# Tuning a nanobody against a DUF2255 family protein

The target is a DUF2255 family protein from Actinomycetes.

Target sequence: MSLLERTAVTPDAPELRAWTAAERELLDRAPLIRVAGVRDDATLRPFVLIGHVRVGPDELVRSLNGIGGTWYRGAVRTGRGEIDVDGRRIRVAFLPDAGREDEVDRALHARYGNDSGVRRMTSPRAREATLRVVPLV

Starting nanobody: QLQLVESGGGLVQAGGSLRLSCTASGSTIAMGWFRQGPGKEREFVAVIFLANGITYYVDSVKGRFTISRDNAKNTLYLQMNSLKSEDTAVYYCAANALGPGSSIYWGKGTRVTVSS

A model of the two together, with the target as the first chain:
């Protein structure tokens, strides 16, 4: 299949899957993860190191600089990318998550405490830039 | 900026014990240990989250190693019991902080050699 044929056809969205038990354990033990959006040409943007938290079955991240943050804009442009968790690369979707901000705030405080870093992660700016990280098949 | 100073490494016979220490110069959200054996990649060993005291271990050390923290001394410990030759490595203290440019800070490492 040529590049022209692929670009002339709307590509199907990659299939989403659940986190495995091993992946959840890896995420739990990693205080920070690296995230990167993928570009339209399938190249990976630079990784940034961020906090993360689980609410129910979902893994959540936030941009401290809000929806205007460079890494956030890159992630949401294609809605796809990768995370690096303690050296393991996982292909993911980045899905905007809304309506659970107080629950996410509580989970962030439970995981990280109450210092100035968490206060920034729970700011109005960061709250509006919440993404669910979902692994791809 | 954050300084981590390890100590406690050395030579020990298989079946023996060592306790590693790491003193941090400032605030952290989590502290942990990694190790790098000869010719191997650095691997996770254990972590403790400071807010809730929850710990995690790599499977190969569960039941033998215990991570702990002395809040008064701002010091992280790794008690290593029932040591095996495969535990031979340079052990690195690591700490995580939240804030602008979320960061991982590393110590210089302390060598542990387990002789059979």
């Amino acid at each position: 299949m040529s590049l022209l044929e692929r670009t002339a056809v709307t590509p199907d969205a990659p299939e989403l899957r659940a986190w495995t038990a091993a992946e959840r354990e890896l995420l739990d033990r990693a205080p920070l993860i690296r995230v990167a959006g993928v570009r339209d040409d399938a190249t990976l943007r630079p990784f940034v190191l961020i906090g993360h938290v689980r609410v129910g079955p979902d893994e959540l991240v936030r941009s401290l600089n809000g929806i205007g943050g460079t890494w956030y804009r890159g992630a949401v442009r294609t809605g796809r990318g990768e995370i690096d968790v303690d050296g393991r690369r996982i292909r993911v979707a980045f899905l905007p998550d809304a309506g659970r901000e107080d629950e996410v705030d509580r989970a962030l405080h439970a995981r990280y405490g109450n210092d100035s870093g968490v206060r920034r992660m729970t700011s109005p700016r960061a709250r509006e830039a919440t993404l669910r990280v979902v692994p791809l098949v | 900026q954050l300084q981590l100073v390890e100590s406690g490494g050395g030579l020990v016979q298989a079946g023996g014990s060592l306790r590693l220490s790491c003193t941090a110069s400032g605030s952290t959200i989590a502290m942990g240990w990694f190790r790098q054996g000869p010719g191997k990649e650095r691997e996770f060993v254990a972590v403790i989250f400071l807010a809730n005291g929850i710990t995690y271990y790599v499977d190969s050390v569960k039941g033998r190693f215990t991570i702990s923290r002395d809040n008064a001394k701002n010091t992280l410990y790794l008690q290593m019991n029932s040591l095996k030759s495969e535990d031979t490595a340079v052990y690195y203290c690591a700490a995580n902080a939240l804030g602008p440019g979320s960061s991982i800070y590393w110590g210089k490492g302390t060598r542990v050699t387990v002789s059979s």

The site spans helices, strands and loops, including target residues D28, R29, P31, L32, L49, I50 and much of the stretch from A110 to M121. Numbering is sequential along each chain, with no antibody scheme.

All structures and outcomes here were computed, not measured, with each mutation's effect inferred from a predicted interface. Mutations refer to the binder, and each variant was compared with its parent sequence, the best design up to that point.

1. F49→L/G99→S: a far worse binder, by prediction. Binder F49 had rested against target P31 and R111, while G99 only grazed target L64, G117 and R120. The variant could not be placed reliably. Losing the aromatic ring or the flexibility of glycine could have been responsible.

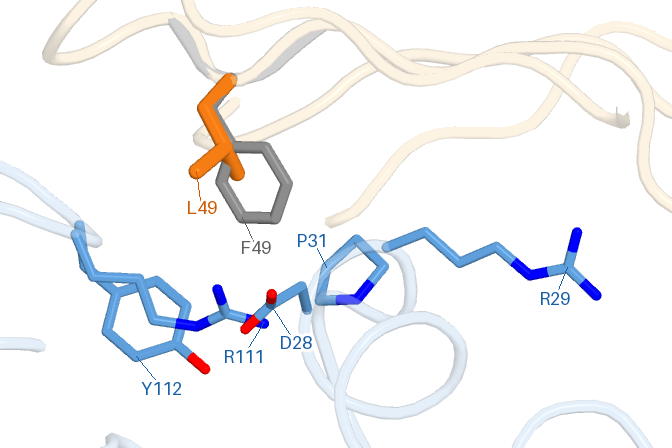
F49→L overlaid on the parent pose near target P31 and R111, with the old side chain gray, the new one orange and target residues blue. In every panel, a dashed line is a polar contact in that particular model; the discussion ignores those that don't recur across predictions.

2. Variant P100→I, modelled against the target, showed a large loss in affinity. Binder P100 had leaned on target R120, and no convincing pose remained without it. Isoleucine is also nonpolar, so proline's shape or its restraint on the backbone probably mattered.

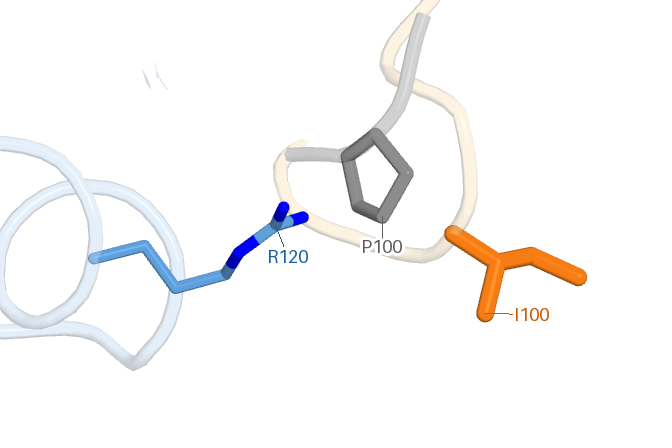
P100→I overlaid on the parent pose beside target R120.

3. Given Y56→W/P100→G, the variant was expected to fall far short of the parent sequence. Binder Y56 had met target D28 and R29, and P100 target R120, but the new complex was uncertain. Another loss of the proline may explain this, leaving tryptophan's effect unknown.

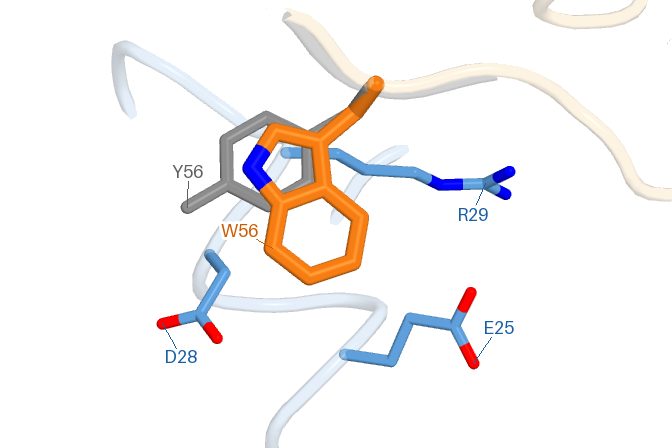
Y56→W overlaid on the parent pose near target D28 and R29.

4. The V47→F/L98→Y variant was predicted to bind much less tightly. Binder V47 had touched target R29, and L98 had nestled among target Y112, G117 and M121. No dependable pose emerged. Either ring might have crowded the interface, or tyrosine's hydroxyl might have suited a nonpolar patch poorly.

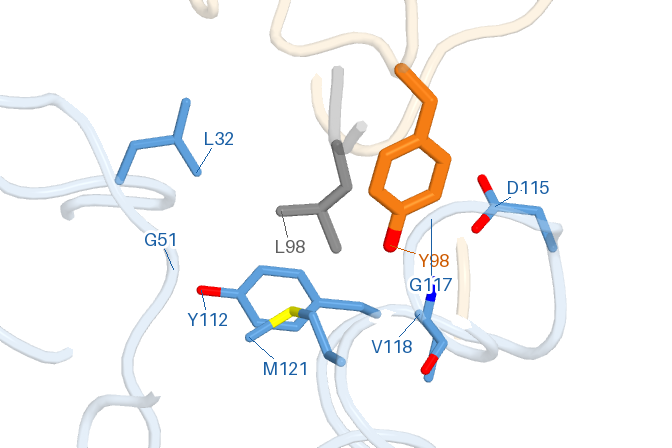
L98→Y overlaid on the parent pose among target Y112, G117 and M121.

5. For A30→N/S102→I, the model expected binding to fall sharply. Binder A30 had contacted target P31, and S102 target L32 and L49. The nanobody now sat differently, with N30 hydrogen-bonded to the backbone of target V76 and I102 against target R73 and V76. Perhaps the larger, polar asparagine fitted badly beside the target's proline.

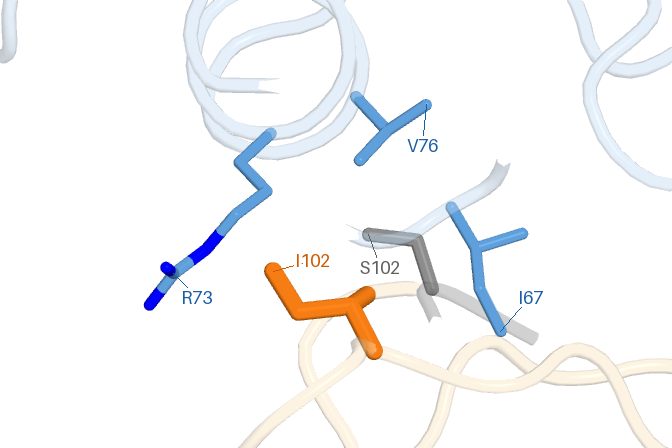
S102→I near target R73 and V76, with the old binder overlaid on the new pose.

6. S102→L/S103→T: a better predicted binder, and the new parent sequence. Binder L102 kept target L32 and L49 and added I50, while position 103 stayed peripheral. Elsewhere, binder F34 reached target D86, binder L98 reached target V118, and binder P100 traded packing against target R120 for a hydrogen bond from its own backbone. Leucine's match to a greasy surface is the likely explanation, though it was not tested alone.

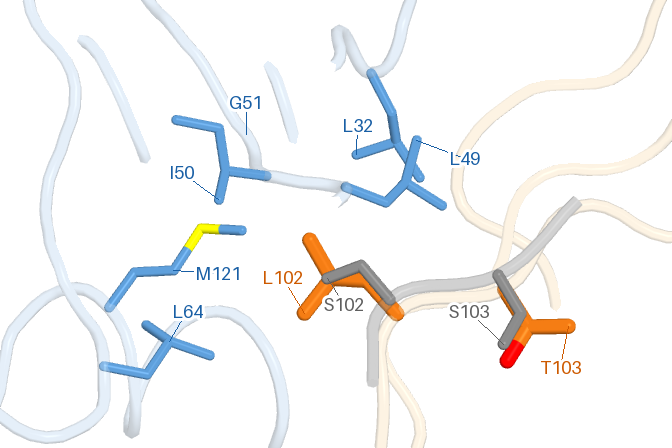
S102→L/S103→T beside target L32, L49 and I50.

7. Variant F49→M/L98→D showed a large loss in computed affinity. Binder F49 had covered target P31 and R111, and L98 target G117, V118 and M121. The variant had no trustworthy pose. Burying aspartate's charge among nonpolar residues would be costly, and removing the ring may have added to the cost.

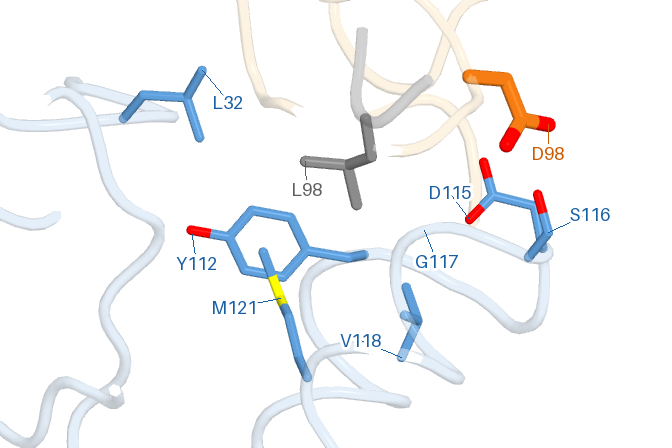
L98→D overlaid on the parent pose near target G117, V118 and M121.

8. With Y56→A/N96→D, the variant was expected to trail the parent sequence badly. Binder Y56 had lain against target D28 and R29, and N96 against target P31 and L32. Placement became unreliable, plausibly because alanine removed a broad contact surface or aspartate brought charge to a nonpolar one.

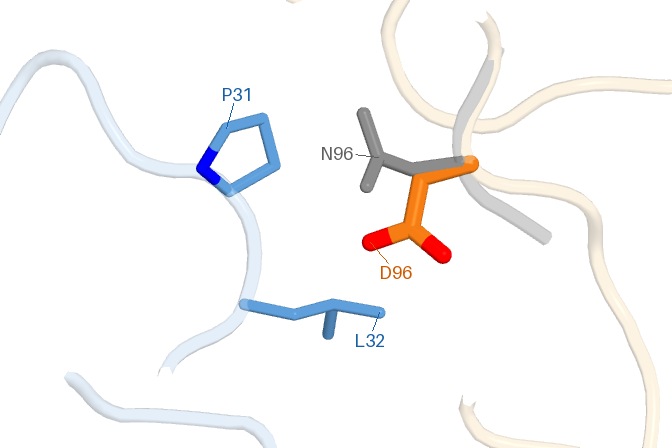
N96→D overlaid on the parent pose beside target P31 and L32.

9. The modelled complex with I29→M/A51→E was much weaker. Binder I29 and A51 had both touched target Y112, and their replacements yielded no clear pose. Longer side chains, one of them charged, may have been hard to accommodate around that ring.

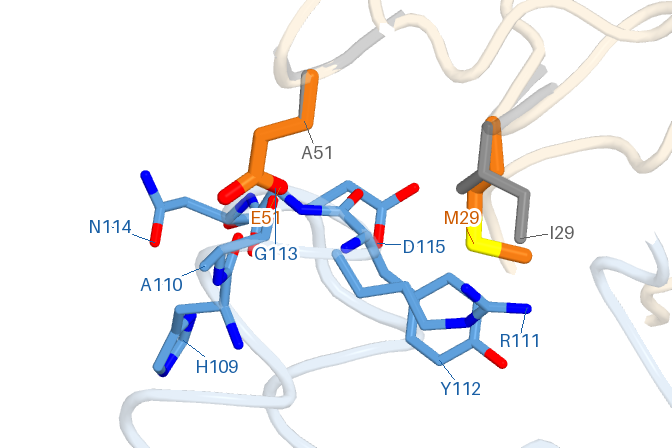
I29→M/A51→E overlaid on the parent pose around target Y112.

10. For A51→F/N52→D, predicted binding dropped steeply. Binder A51 had adjoined target Y112, and N52 had hydrogen-bonded to the backbone of target A110. No credible arrangement was found. Phenylalanine may have been too bulky, and aspartate lacks the hydrogen-bond donor of asparagine's amide.

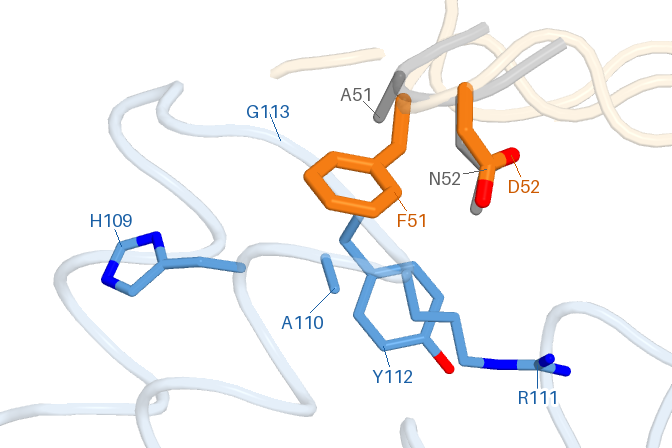
A51→F/N52→D overlaid on the parent pose near target A110 and Y112.

11. I29→V/T103→S: a better binder in the model, so both mutations were carried forward. Binder V29 met target Y112 as isoleucine had, and the restored S103 only skimmed target L32 and L49, like threonine. These contacts did not explain the gain.

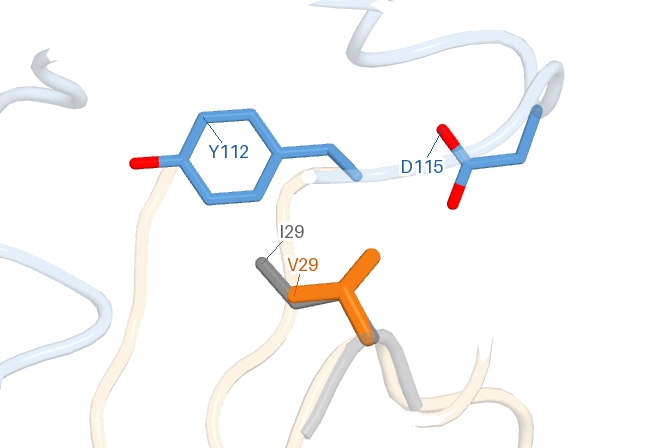
I29→V beside target Y112 and D115.

12. Variant L102→I showed essentially no change in predicted affinity, and leucine stayed. Both side chains contacted target L32, L49 and I50, with isoleucine exchanging target M121 for L64. This patch seemed to accept either aliphatic shape, which points toward A30→N as the trouble in variant 5.

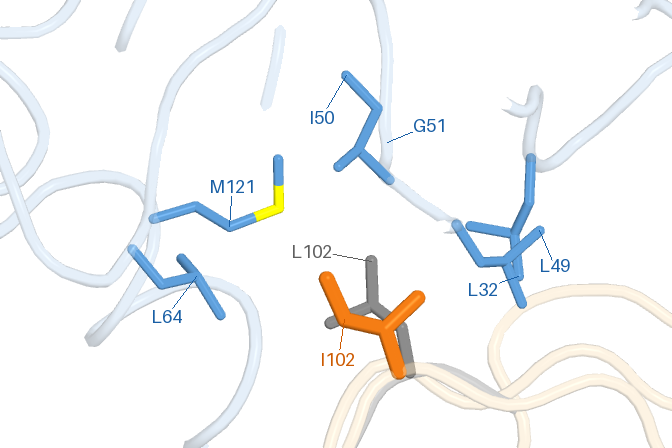
L102→I among target L32, L49, I50, L64 and M121.

13. Given N96→F, the variant was expected to surpass the parent sequence, and it took that role. Binder F96 met the same target residues, P31 and L32, while binder F34 lost contact with target D86. A hydrophobic ring probably complemented proline and leucine better than a polar amide had.

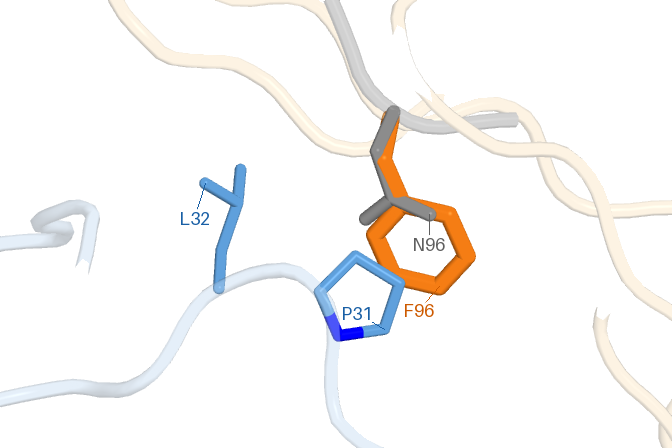
N96→F beside target P31 and L32.

14. The A97→S/L102→K variant was predicted to bind less tightly. Binder position 97 remained marginal, but K102 gave up leucine's hold on target L49 and I50 and found no stable partner. Binder P100 also lost its hydrogen bond to target R120. New contacts from binder A51 to target Y112 and binder S103 to target L49 apparently did not offset placing a charge at a hydrophobic patch.

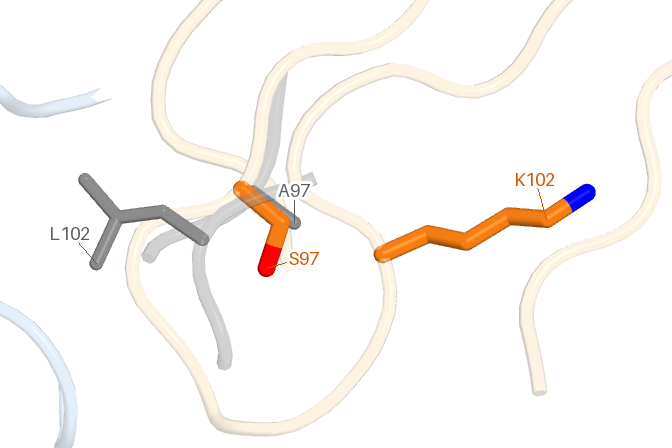
A97→S/L102→K, with the old binder overlaid on the new pose.

15. For L98→F/S103→D, the model expected binding to roughly hold, and the parent sequence stayed. Binder F98 retained target Y112, G117, V118 and M121 and added L32, while D103 remained at the fringe. A ring evidently could fit at 98, so variant 4 more likely suffered from the hydroxyl or from V47→F.

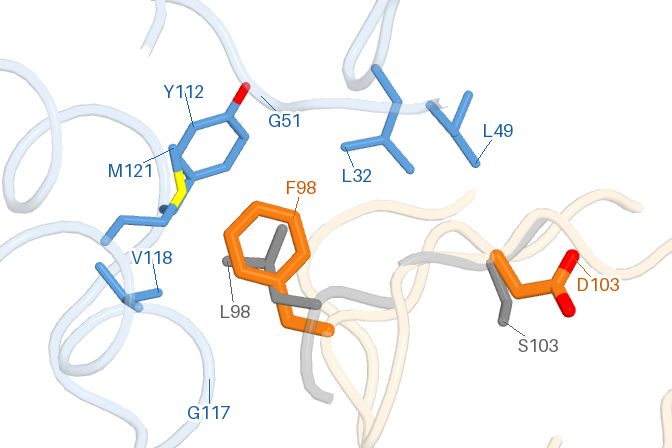
L98→F/S103→D near target L32, L49, Y112 and M121.

16. F49→Y: little change in predicted binding, so it was not kept. Binder Y49 preserved the packing against target P31 and R111, adding hydrogen bonds to R111 and the backbone of target D28. Those bonds may only have repaid the cost of stripping water from the hydroxyl.

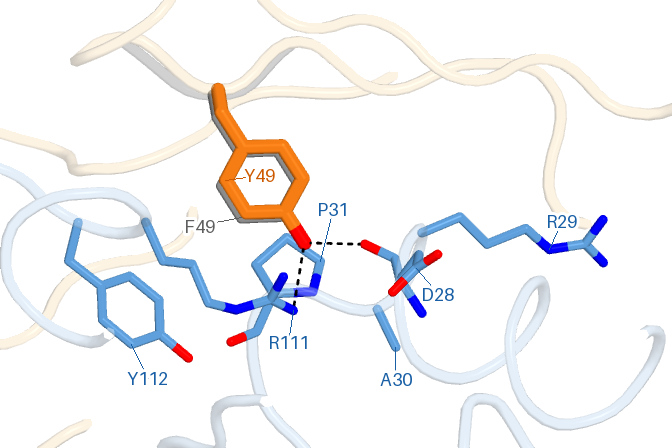
F49→Y near target D28, P31 and R111.

17. Variant S103→G had about the same computed affinity, and serine was retained. Either residue only brushed target L32 and L49. Binder A51 gained target Y112, while binder L98, P100 and L102 lost their respective contacts with target V118, R120 and I50. Individual contacts could apparently shift without much consequence.

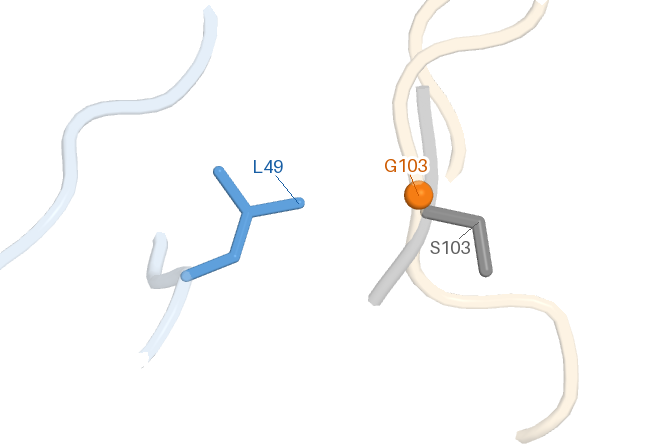
S103→G beside target L49.

18. The complex with N52→P/F96→Y was modelled as weaker than that of the parent sequence. Binder P52 lost asparagine's hydrogen bond to the backbone of target A110, and binder L98 slipped from target V118. Binder Y96 still covered target P31 and L32. The missing bond is a plausible cause, though proline's rigidity or the added hydroxyl could have contributed.

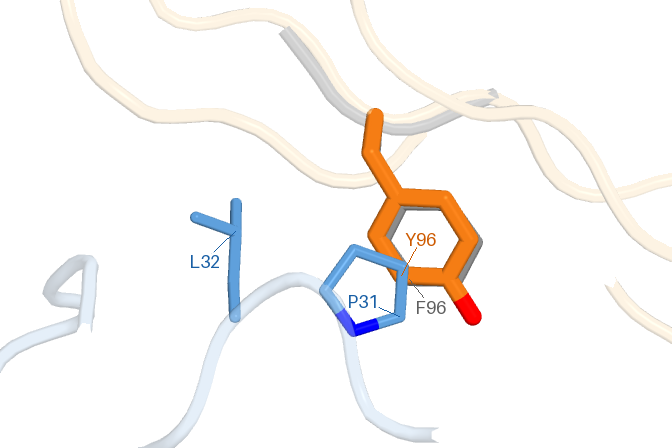
F96→Y beside target P31 and L32.

The best design overall was variant 13, which differed from the start by I29→V/N96→F/S102→L. It was predicted to bind far better than the start, with a confidently modelled interface.

Final sequence: QLQLVESGGGLVQAGGSLRLSCTASGSTVAMGWFRQGPGKEREFVAVIFLANGITYYVDSVKGRFTISRDNAKNTLYLQMNSLKSEDTAVYYCAAFALGPGLSIYWGKGTRVTVSS

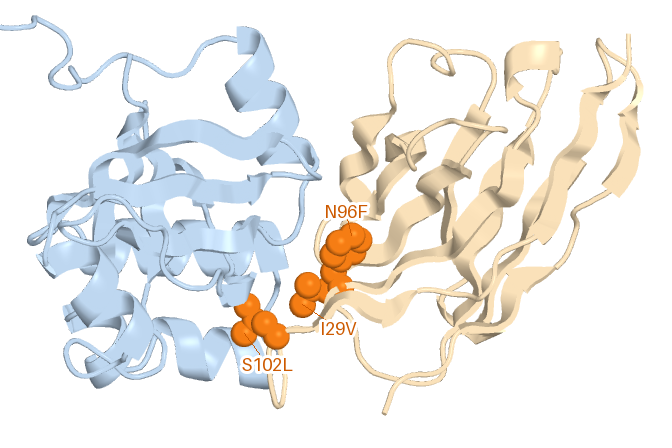
The whole final complex, with the target pale blue, the binder pale orange and side chains that differ from the start as orange spheres.

For this target, the predictions favored hydrophobic side chains at three binder positions: phenylalanine at 96 against target P31 and L32, leucine or phenylalanine at 98 against target Y112, G117, V118 and M121, and leucine or isoleucine at 102 against target L49 and I50. They also favored proline at binder position 100 beside target R120, and phenylalanine or tyrosine at binder position 49 over target P31 and R111.

Paired mutations gave less direct support for keeping the binder's compact V29, A30, V47 and A51, its hydrogen-bonding N52 and its aromatic Y56. Binder position 103 tolerated several residues, even aspartate. The predictions argued against replacing binder P100 and, though these changes were only tried in pairs, against putting a charge at binder positions 96, 98 or 102.